# Side-chain substitutions in a minibinder against a cyclophilin-like domain

The target is a cyclophilin-like domain-containing protein from *Alicyclobacillus*.

Target sequence: MPRTIELGEDALTIRLSGLTSIAAFKRKIVIPYKFIANVDTAAPNLQSLIRLGGTSIGDIQDGHFWHGEDWYFLSYEHPDKVISLTLNDYYIGDRLYKVIVVGVDSHQDMKAMIEAKLDHH

Starting binder sequence: NYQYQKEELPFYYEAAEELKELIKFLEKYIKENGGKVPKETKQLLSDFKDTYKFGLKVIKEAQ

This is the structural model for those sequences.
Amino acid sequence: MPRTIELGEDALTIRLSGLTSIAAFKRKIVIPYKFIANVDTAAPNLQSLIRLGGTSIGDIQDGHFWHGEDWYFLSYEHPDKVISLTLNDYYIGDRLYKVIVVGVDSHQDMKAMIEAKLDHH
Amino acid sequence: NYQYQKEELPFYYEAAEELKELIKFLEKYIKENGGKVPKETKQLLSDFKDTYKFGLKVIKEAQ
């Protein structure tokens, strides 16, 4: 699997492989639950981000994107089969990431499991 | 909160090299077709070049 989500006690871990890990320049992204404001099962409307270069490929997104001073990590082939994490004050390097969106196979079940973790934190 | 880690430098170098090879492949493909390729191909090349530039920054930050 190019993307997996592992739910730890205090943090969510996204593990990346293949081209996904190359585009991220990371093999894992660790997000403590305290930085997660919201979880959703569809990609947010990114049309306000004029910099979505994948318009000719349509729905496929893979990599780091920016708008203004905010950063976004997008890795999916189907925008309605994703986990979308809205973040507060979460940095990778010196870059503030507002949203991380990853495609996963069981996205509805994953959303429910993440919400359970957020409720306990 | 998370920085790019020095212990991951071998992976960062490997990823940068793979992007470089993908860029070379796409540049050759576009040249061999006289620039007459789908716009998606040119967009992908541009995206790979941006990702490569990002990767070079990651390598510098990890050192």

All structures and binding outcomes described here come from computational prediction, not from measurement.

## 1. E40→Q

With E40→Q, predicted affinity is essentially unchanged, and the starting design remains the current lead. E40, in the binder's second helix, rests against target I57, whereas glutamine only grazes it. An isoleucine offers no partner for a charge, which may be why replacing the carboxylate with an amide matters so little.

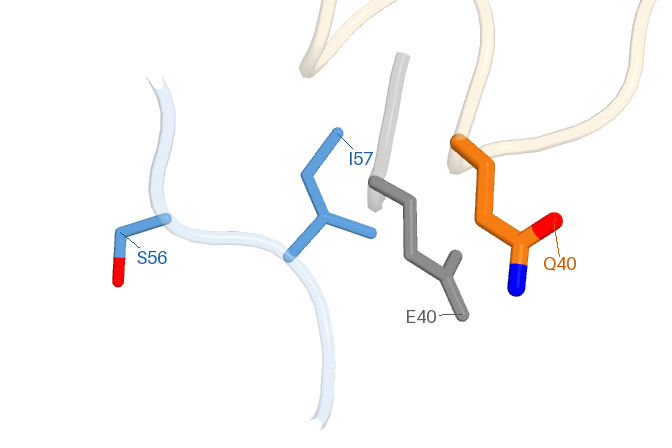
E40→Q beside target S56 and I57, with the old side chain in gray, the new one in orange and target residues in blue. Here and below, any dashes link polar atoms that lie close in one sampled model; the text goes by what most predictions agree on, which may be fewer bonds.

## 2. E40→N

The E40→N variant performs on a par with the current lead in silico and is not kept. Asparagine is neutral and a methylene shorter than glutamate, yet it still lies against target I57. This contact seems to require neither the charge nor the full reach of the original side chain.

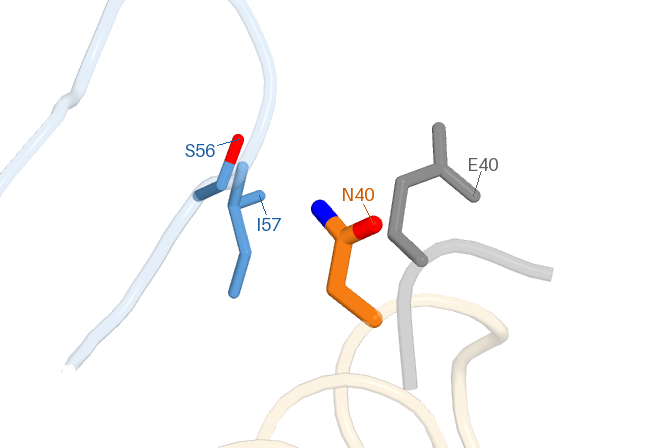
E40→N with target S56 and I57.

## 3. G55→R

G55→R makes the modelled interaction far weaker and is discarded. Binder G55, in the second helix, lies just within reach of target F25. With arginine there, the binder has no reliably predicted placement, so new contacts cannot be read. A plausible inference is that glycine, having no side chain, leaves room for the target's ring, and that a long, charged group intrudes on this space.

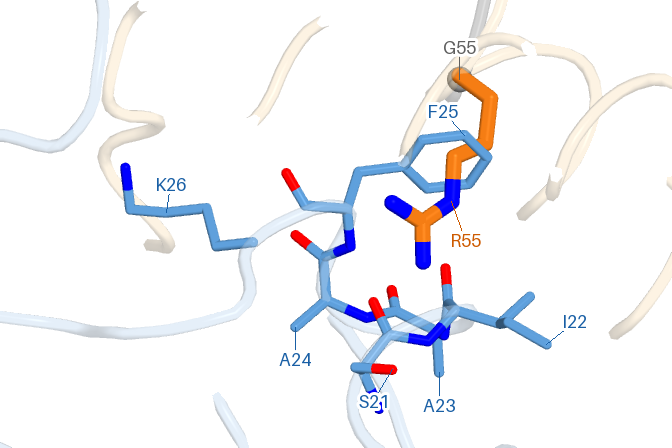
G55→R laid onto the earlier design's pose, with target S21 through K26.

## 4. L22→F

Predicted affinity stays about level after L22→F, and the current lead stands. Binder L22, in the first helix, only brushes target L19, and the larger phenylalanine finds no lasting partner on the target. Elsewhere, binder Y4 gains a contact with target G93 while binder E40 loses its contact with I57. Added hydrophobic bulk appears to bring little at this marginal position.

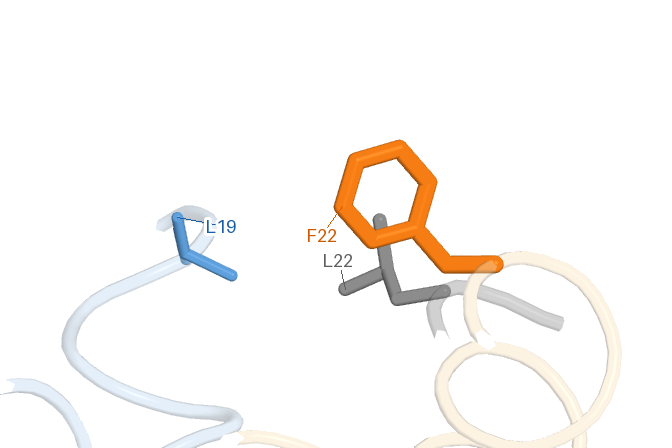
L22→F near target L19.

## 5. N1→E

N1→E yields neither a better nor a poorer predicted binder and is set aside. In the binder's N-terminal loop, N1 lies against target F35 and forms a main-chain hydrogen bond with Y91. Glutamate exchanges these for a salt bridge with target K26, and binder Y4 picks up target G93. The gains may simply offset the losses, or the chain end may be too mobile for either arrangement to count.

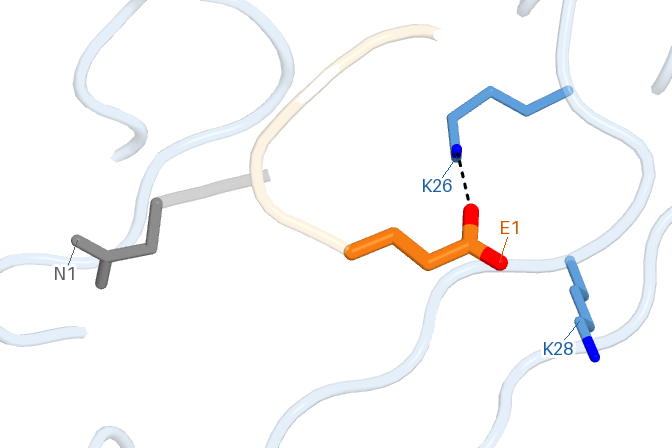
N1→E with target K26 and K28, the old binder laid onto the new pose.

## 6. E18→R

The charge reversal E18→R leaves the modelled interaction much as it was, so E18 stays. At this first-helix position, glutamate and arginine both lean on target I22. The contact probably uses the aliphatic stem that they share, leaving the sign of the charge unimportant.

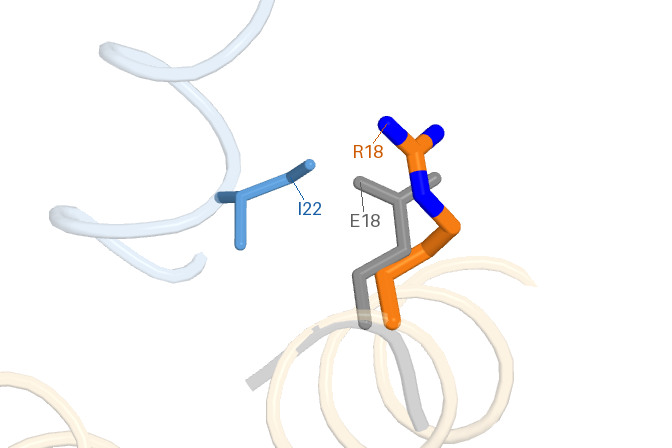
E18→R against target I22.

## 7. A16→I

Predicted affinity increases with A16→I, and this variant becomes the current lead. Alanine and isoleucine at this first-helix position both make only glancing contact with target F25. Meanwhile, binder Y2 loses its main-chain hydrogen bonds to target Y91 and G93, and binder Y4 leaves target I92. The contacts do not explain the gain, although a larger hydrophobic side chain might fill space beside F25 or steady the binder's own helices.

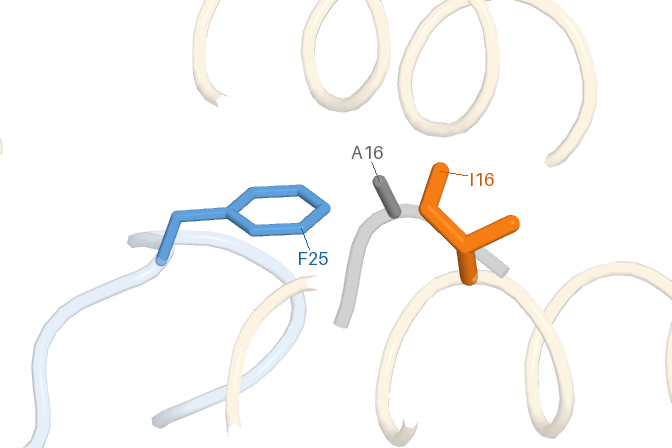
A16→I beside target F25.

## 8. F11→W

The F11→W variant outperforms the current lead in silico by a wide margin and replaces it, with I16 carried along. Binder F11, in the first helix, lies across target S21, F25, K26 and R27. Tryptophan keeps all of these and also reaches I22. Its broader indole ring plausibly covers more of this patch, where an aromatic ring and the long stems of lysine and arginine offer nonpolar surface.

The interface also shifts around it. Binder Y12 gains a hydrogen bond to target K26, and binder F48 and D50 meet target A23 and R51, respectively. Binder A15 loses target I22, and binder F54 loses target F25. Some of the benefit may therefore come from a different seating of both helices.

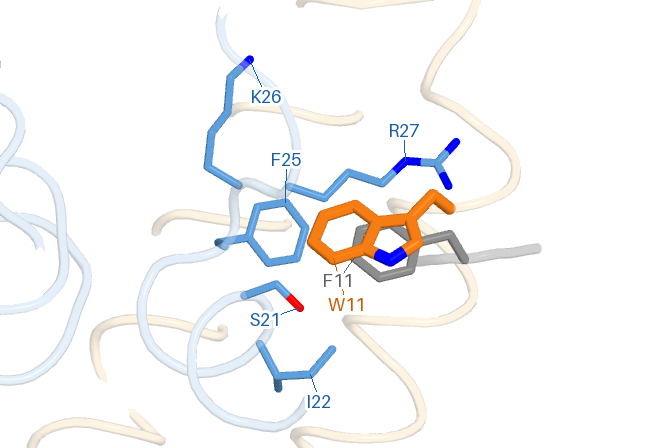
F11→W with target S21, I22, F25, K26 and R27.

## 9. L19→K

L19→K gives a much poorer predicted binder and is rejected. Binder L19, in the first helix, nestles against target I22 and F25, a wholly nonpolar pairing. With lysine, the prediction no longer settles on a dependable complex. The likely cost is the loss of a closely fitted leucine, compounded by an ammonium group that would have to shed water with no acidic partner in this patch.

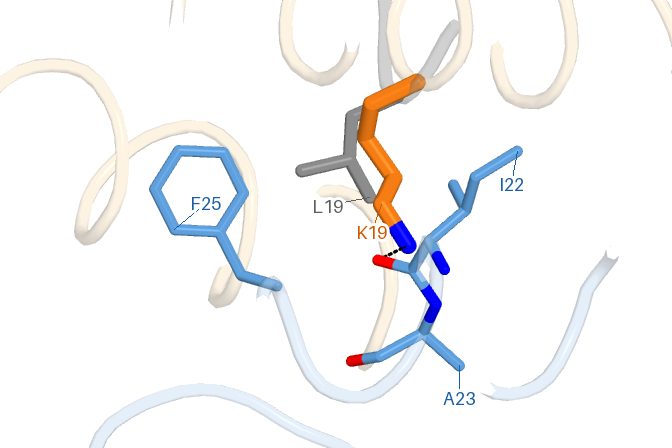
L19→K with target I22, A23 and F25.

## 10. K24→E/D47→N

Predicted affinity is higher for K24→E/D47→N, and both substitutions pass into the current lead. Binder position 24, in the first helix, has no persistent contact with the target as either lysine or glutamate. Binder D47, in the second helix, lies against target R51 and T55, forms a salt bridge with R51 and hydrogen-bonds to the backbone of S56. Asparagine keeps the packing and the hydrogen bond but gives up the salt bridge.

A neutral amide may be easier to bury against the target's strand, or E24 may act through the binder's own helix or overall charge. Because the substitutions arrive together, neither can be credited alone.

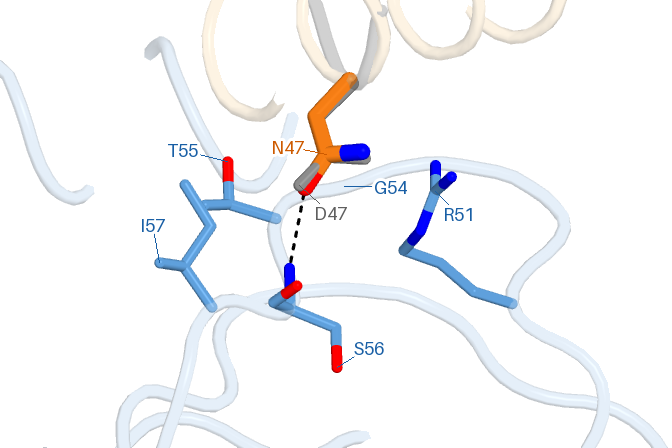
D47→N with target R51, G54, T55, S56 and I57.

## 11. F54→L

Predicted affinity decreases with F54→L, so phenylalanine is retained. In the current lead, binder F54 extends from the second helix to meet target L52, G53, H64, W71 and R95. Leucine reaches only L52. The hydrogen bond from binder Y12 to target K26 and the packing of binder N47 on target R51 also disappear, while binder Q3 gains target G93. Hydrophobicity alone seems insufficient here, since a site lined with histidine, tryptophan and arginine is well suited to a flat aromatic ring.

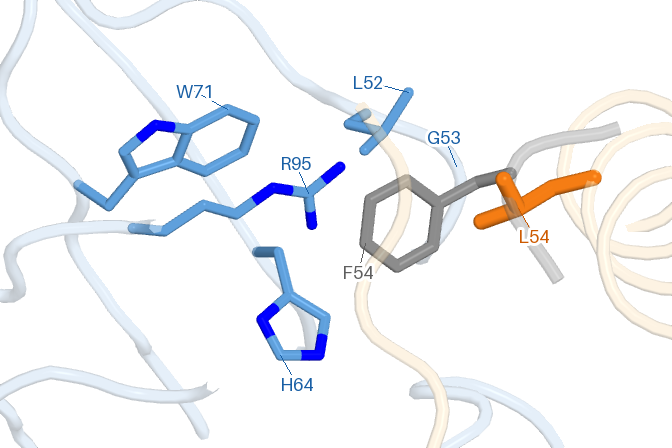
F54→L with target L52, G53, H64, W71 and R95.

## 12. F54→Y

F54→Y produces no appreciable change in predicted affinity and is not adopted. Tyrosine preserves the contacts of phenylalanine, adds target F25 and forms hydrogen bonds to target H64 and R95. These bonds may only repay the cost of removing the hydroxyl from water. Set beside the leucine variant, the result suggests that the ring is the valuable feature.

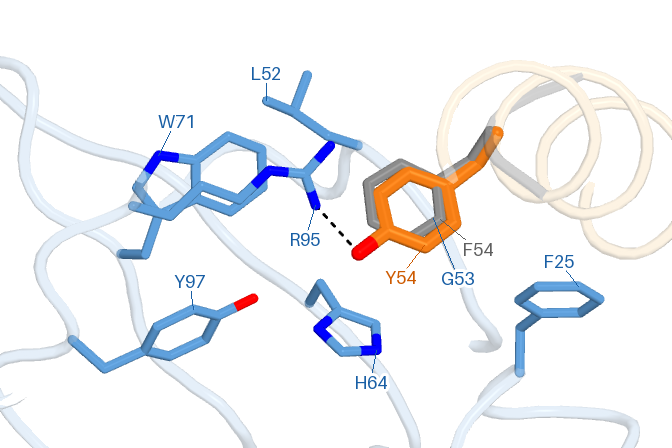
F54→Y with target F25, L52, G53, H64, W71, R95 and Y97.

## 13. W11→F

Under the reversion W11→F, the modelled interaction gets much weaker, and W11 stays. Both rings touch target S21, F25, K26 and R27, so the differences show up elsewhere. Binder Y12 loses its hydrogen bond to target K26, and binder F48 and F54 lose target A23 and G53, respectively. New contacts from binder Y2, Y4 and A15 to target G93, K26 and I22, respectively, evidently do not compensate. Tryptophan is thus favored in this background too, perhaps because it covers the same residues more fully and helps position its neighbors.

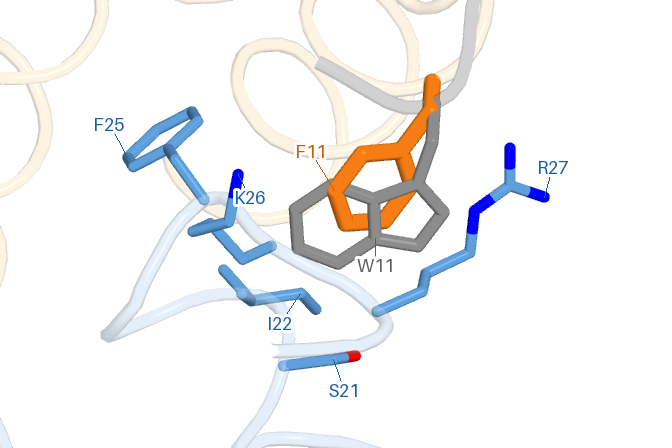
W11→F with target S21, I22, F25, K26 and R27.

## 14. E40→L

The E40→L variant roughly matches the current lead in silico and is not carried forward. Leucine lies against target I57 just as glutamate does. A nonpolar partner might seem the natural choice for isoleucine, but acid, amide and hydrocarbon have all fared alike here, which suggests a peripheral, largely exposed contact.

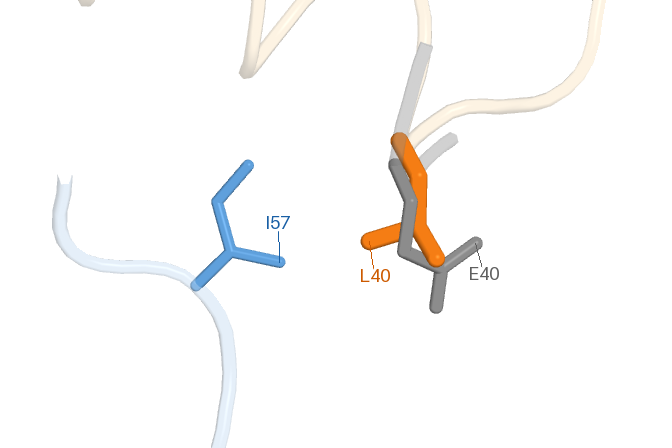
E40→L against target I57.

## 15. E18→D

Predicted affinity holds steady with E18→D, leaving the current lead in place. Aspartate retains the contact with target I22 despite its shorter stem. Together with the arginine variant, this implies that binder position 18 is tolerant of both length and charge.

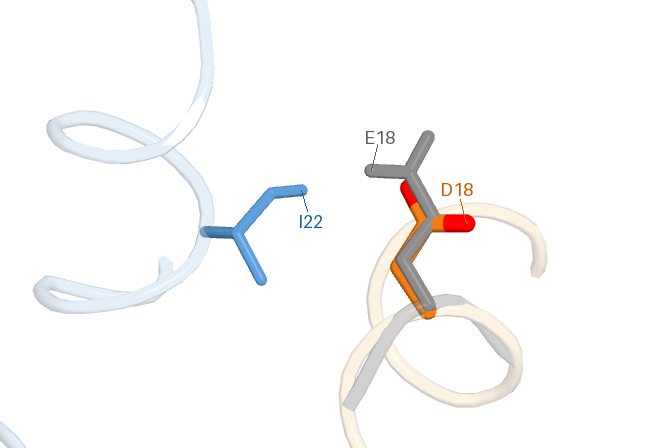
E18→D against target I22.

## 16. N1→S/Q43→N

N1→S/Q43→N is about as good a predicted binder as the current lead, and neither substitution is kept. Binder N1 by now only skims target Y91, and serine settles against G93 instead. In the second helix, binder Q43 rests on target I57, which the shorter asparagine scarcely reaches. Both changes may be minor, or their effects may cancel; this variant cannot distinguish the two.

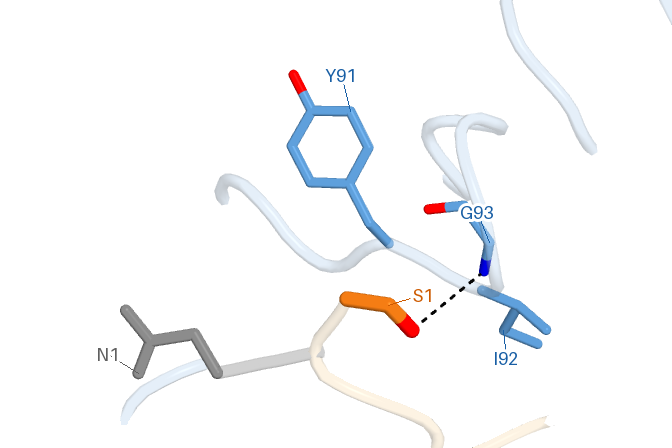
N1→S with target Y91, I92 and G93, the old binder laid onto the new pose.

## 17. L19→F

The L19→F variant severely underperforms in silico and is dropped. Whereas leucine fits against target I22 and F25, phenylalanine leaves the binder without a trustworthy docked position. Since lysine also fares badly, charge cannot be the whole story at binder position 19. The site appears to select for the size and branched shape of leucine, with too little room for a rigid ring.

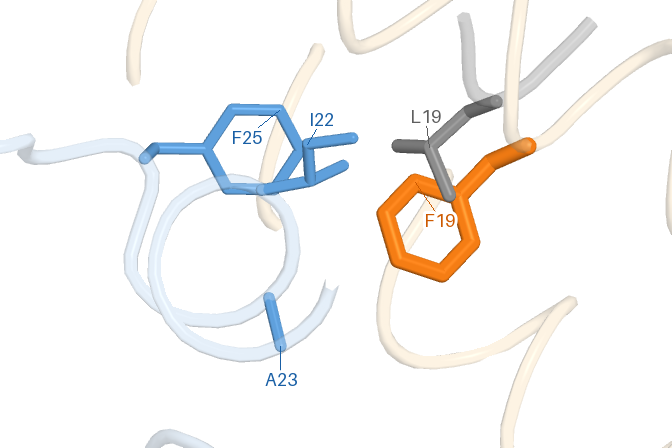
L19→F with target I22, A23 and F25.

## 18. W11→A/F54→Q

Predicted affinity is far lower for W11→A/F54→Q, and the current lead is unchanged. Alanine removes the indole that covers target S21, F25, K26 and R27, while glutamine replaces the ring that meets target L52, G53, H64, W71 and R95. No well-defined binding mode is predicted. The loss cannot be divided between the substitutions, though it agrees with the earlier single changes that point to an aromatic anchor on each helix.

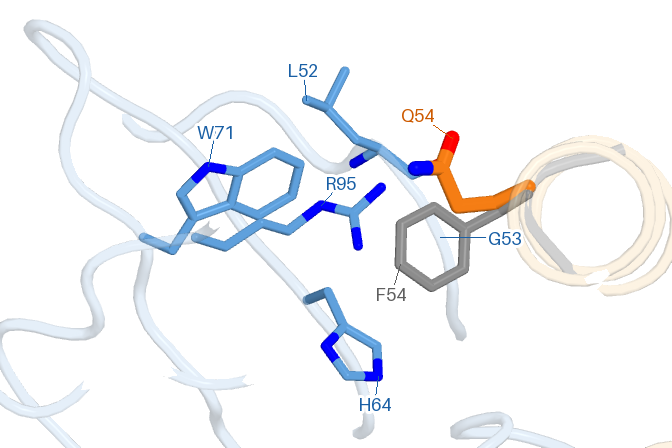
F54→Q laid onto the earlier design's pose, with target L52, G53, H64, W71 and R95.

## 19. G55→K

With G55→K, predicted affinity decreases sharply, so glycine is retained. The light touch of binder G55 on target F25 gives way to a complex whose arrangement is uncertain, as with arginine. A residue that makes little contact may still matter for the space it leaves. Both replacements are long and positively charged, however, so crowding and charge cannot be separated as causes.

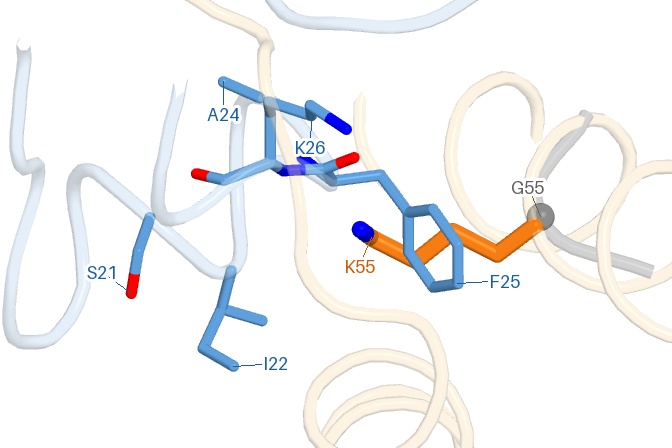
G55→K laid onto the earlier design's pose, with target S21, I22, A24, F25 and K26.

## The resulting design

The best design overall is variant 10, which carries F11→W/A16→I/K24→E/D47→N. Its predicted affinity is far higher than that of the starting design, and its interface is modelled with confidence.

Final binder sequence: NYQYQKEELPWYYEAIEELKELIEFLEKYIKENGGKVPKETKQLLSNFKDTYKFGLKVIKEAQ

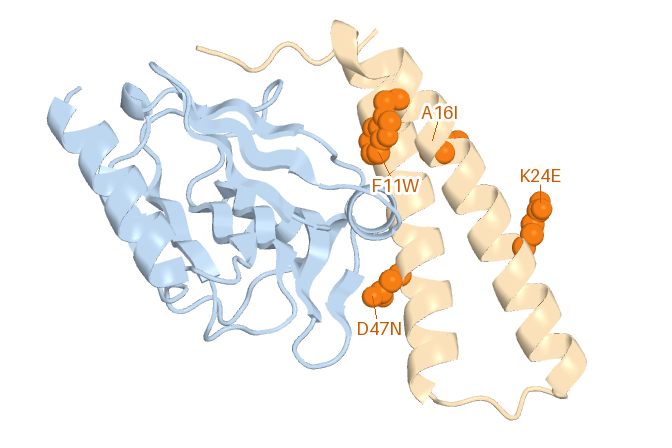
The whole final complex, with the target in pale blue, the binder in pale orange and side chains that differ from the start as orange spheres.

## What the target wants from a binder

The predictions favor a close-fitting nonpolar surround for target F25, supplied in the final model by binder W11, Y12, A15, I16, L19, V58 and I59. Tryptophan at binder position 11 gives the largest predicted gain. Isoleucine is preferred to alanine at 16, and leucine is preferred at 19, where it also meets target I22. Glycine is favored at 55, although small alternatives are untested.

A second anchor, binder position 54, calls for an aromatic ring against target L52, G53, H64, W71 and R95, with phenylalanine and tyrosine serving about equally. Binder N47, hydrogen-bonded to the backbone of target S56, is favored in combination with E24. Salt bridges from binder E8, D50 and E61 to target R27, R51 and R95, respectively, complete the modelled interface, but their individual worth is untested.

The predictions argue against smaller side chains at binder position 11, leucine at 54, lysine or phenylalanine at 19, and long basic residues at 55. Binder positions 1, 18, 22, 40 and 43 tolerate the changes tried but offer no predicted gain. Shape and fit around the two aromatic anchors appear to matter more than an extra hydrogen bond or a change of charge at the rim.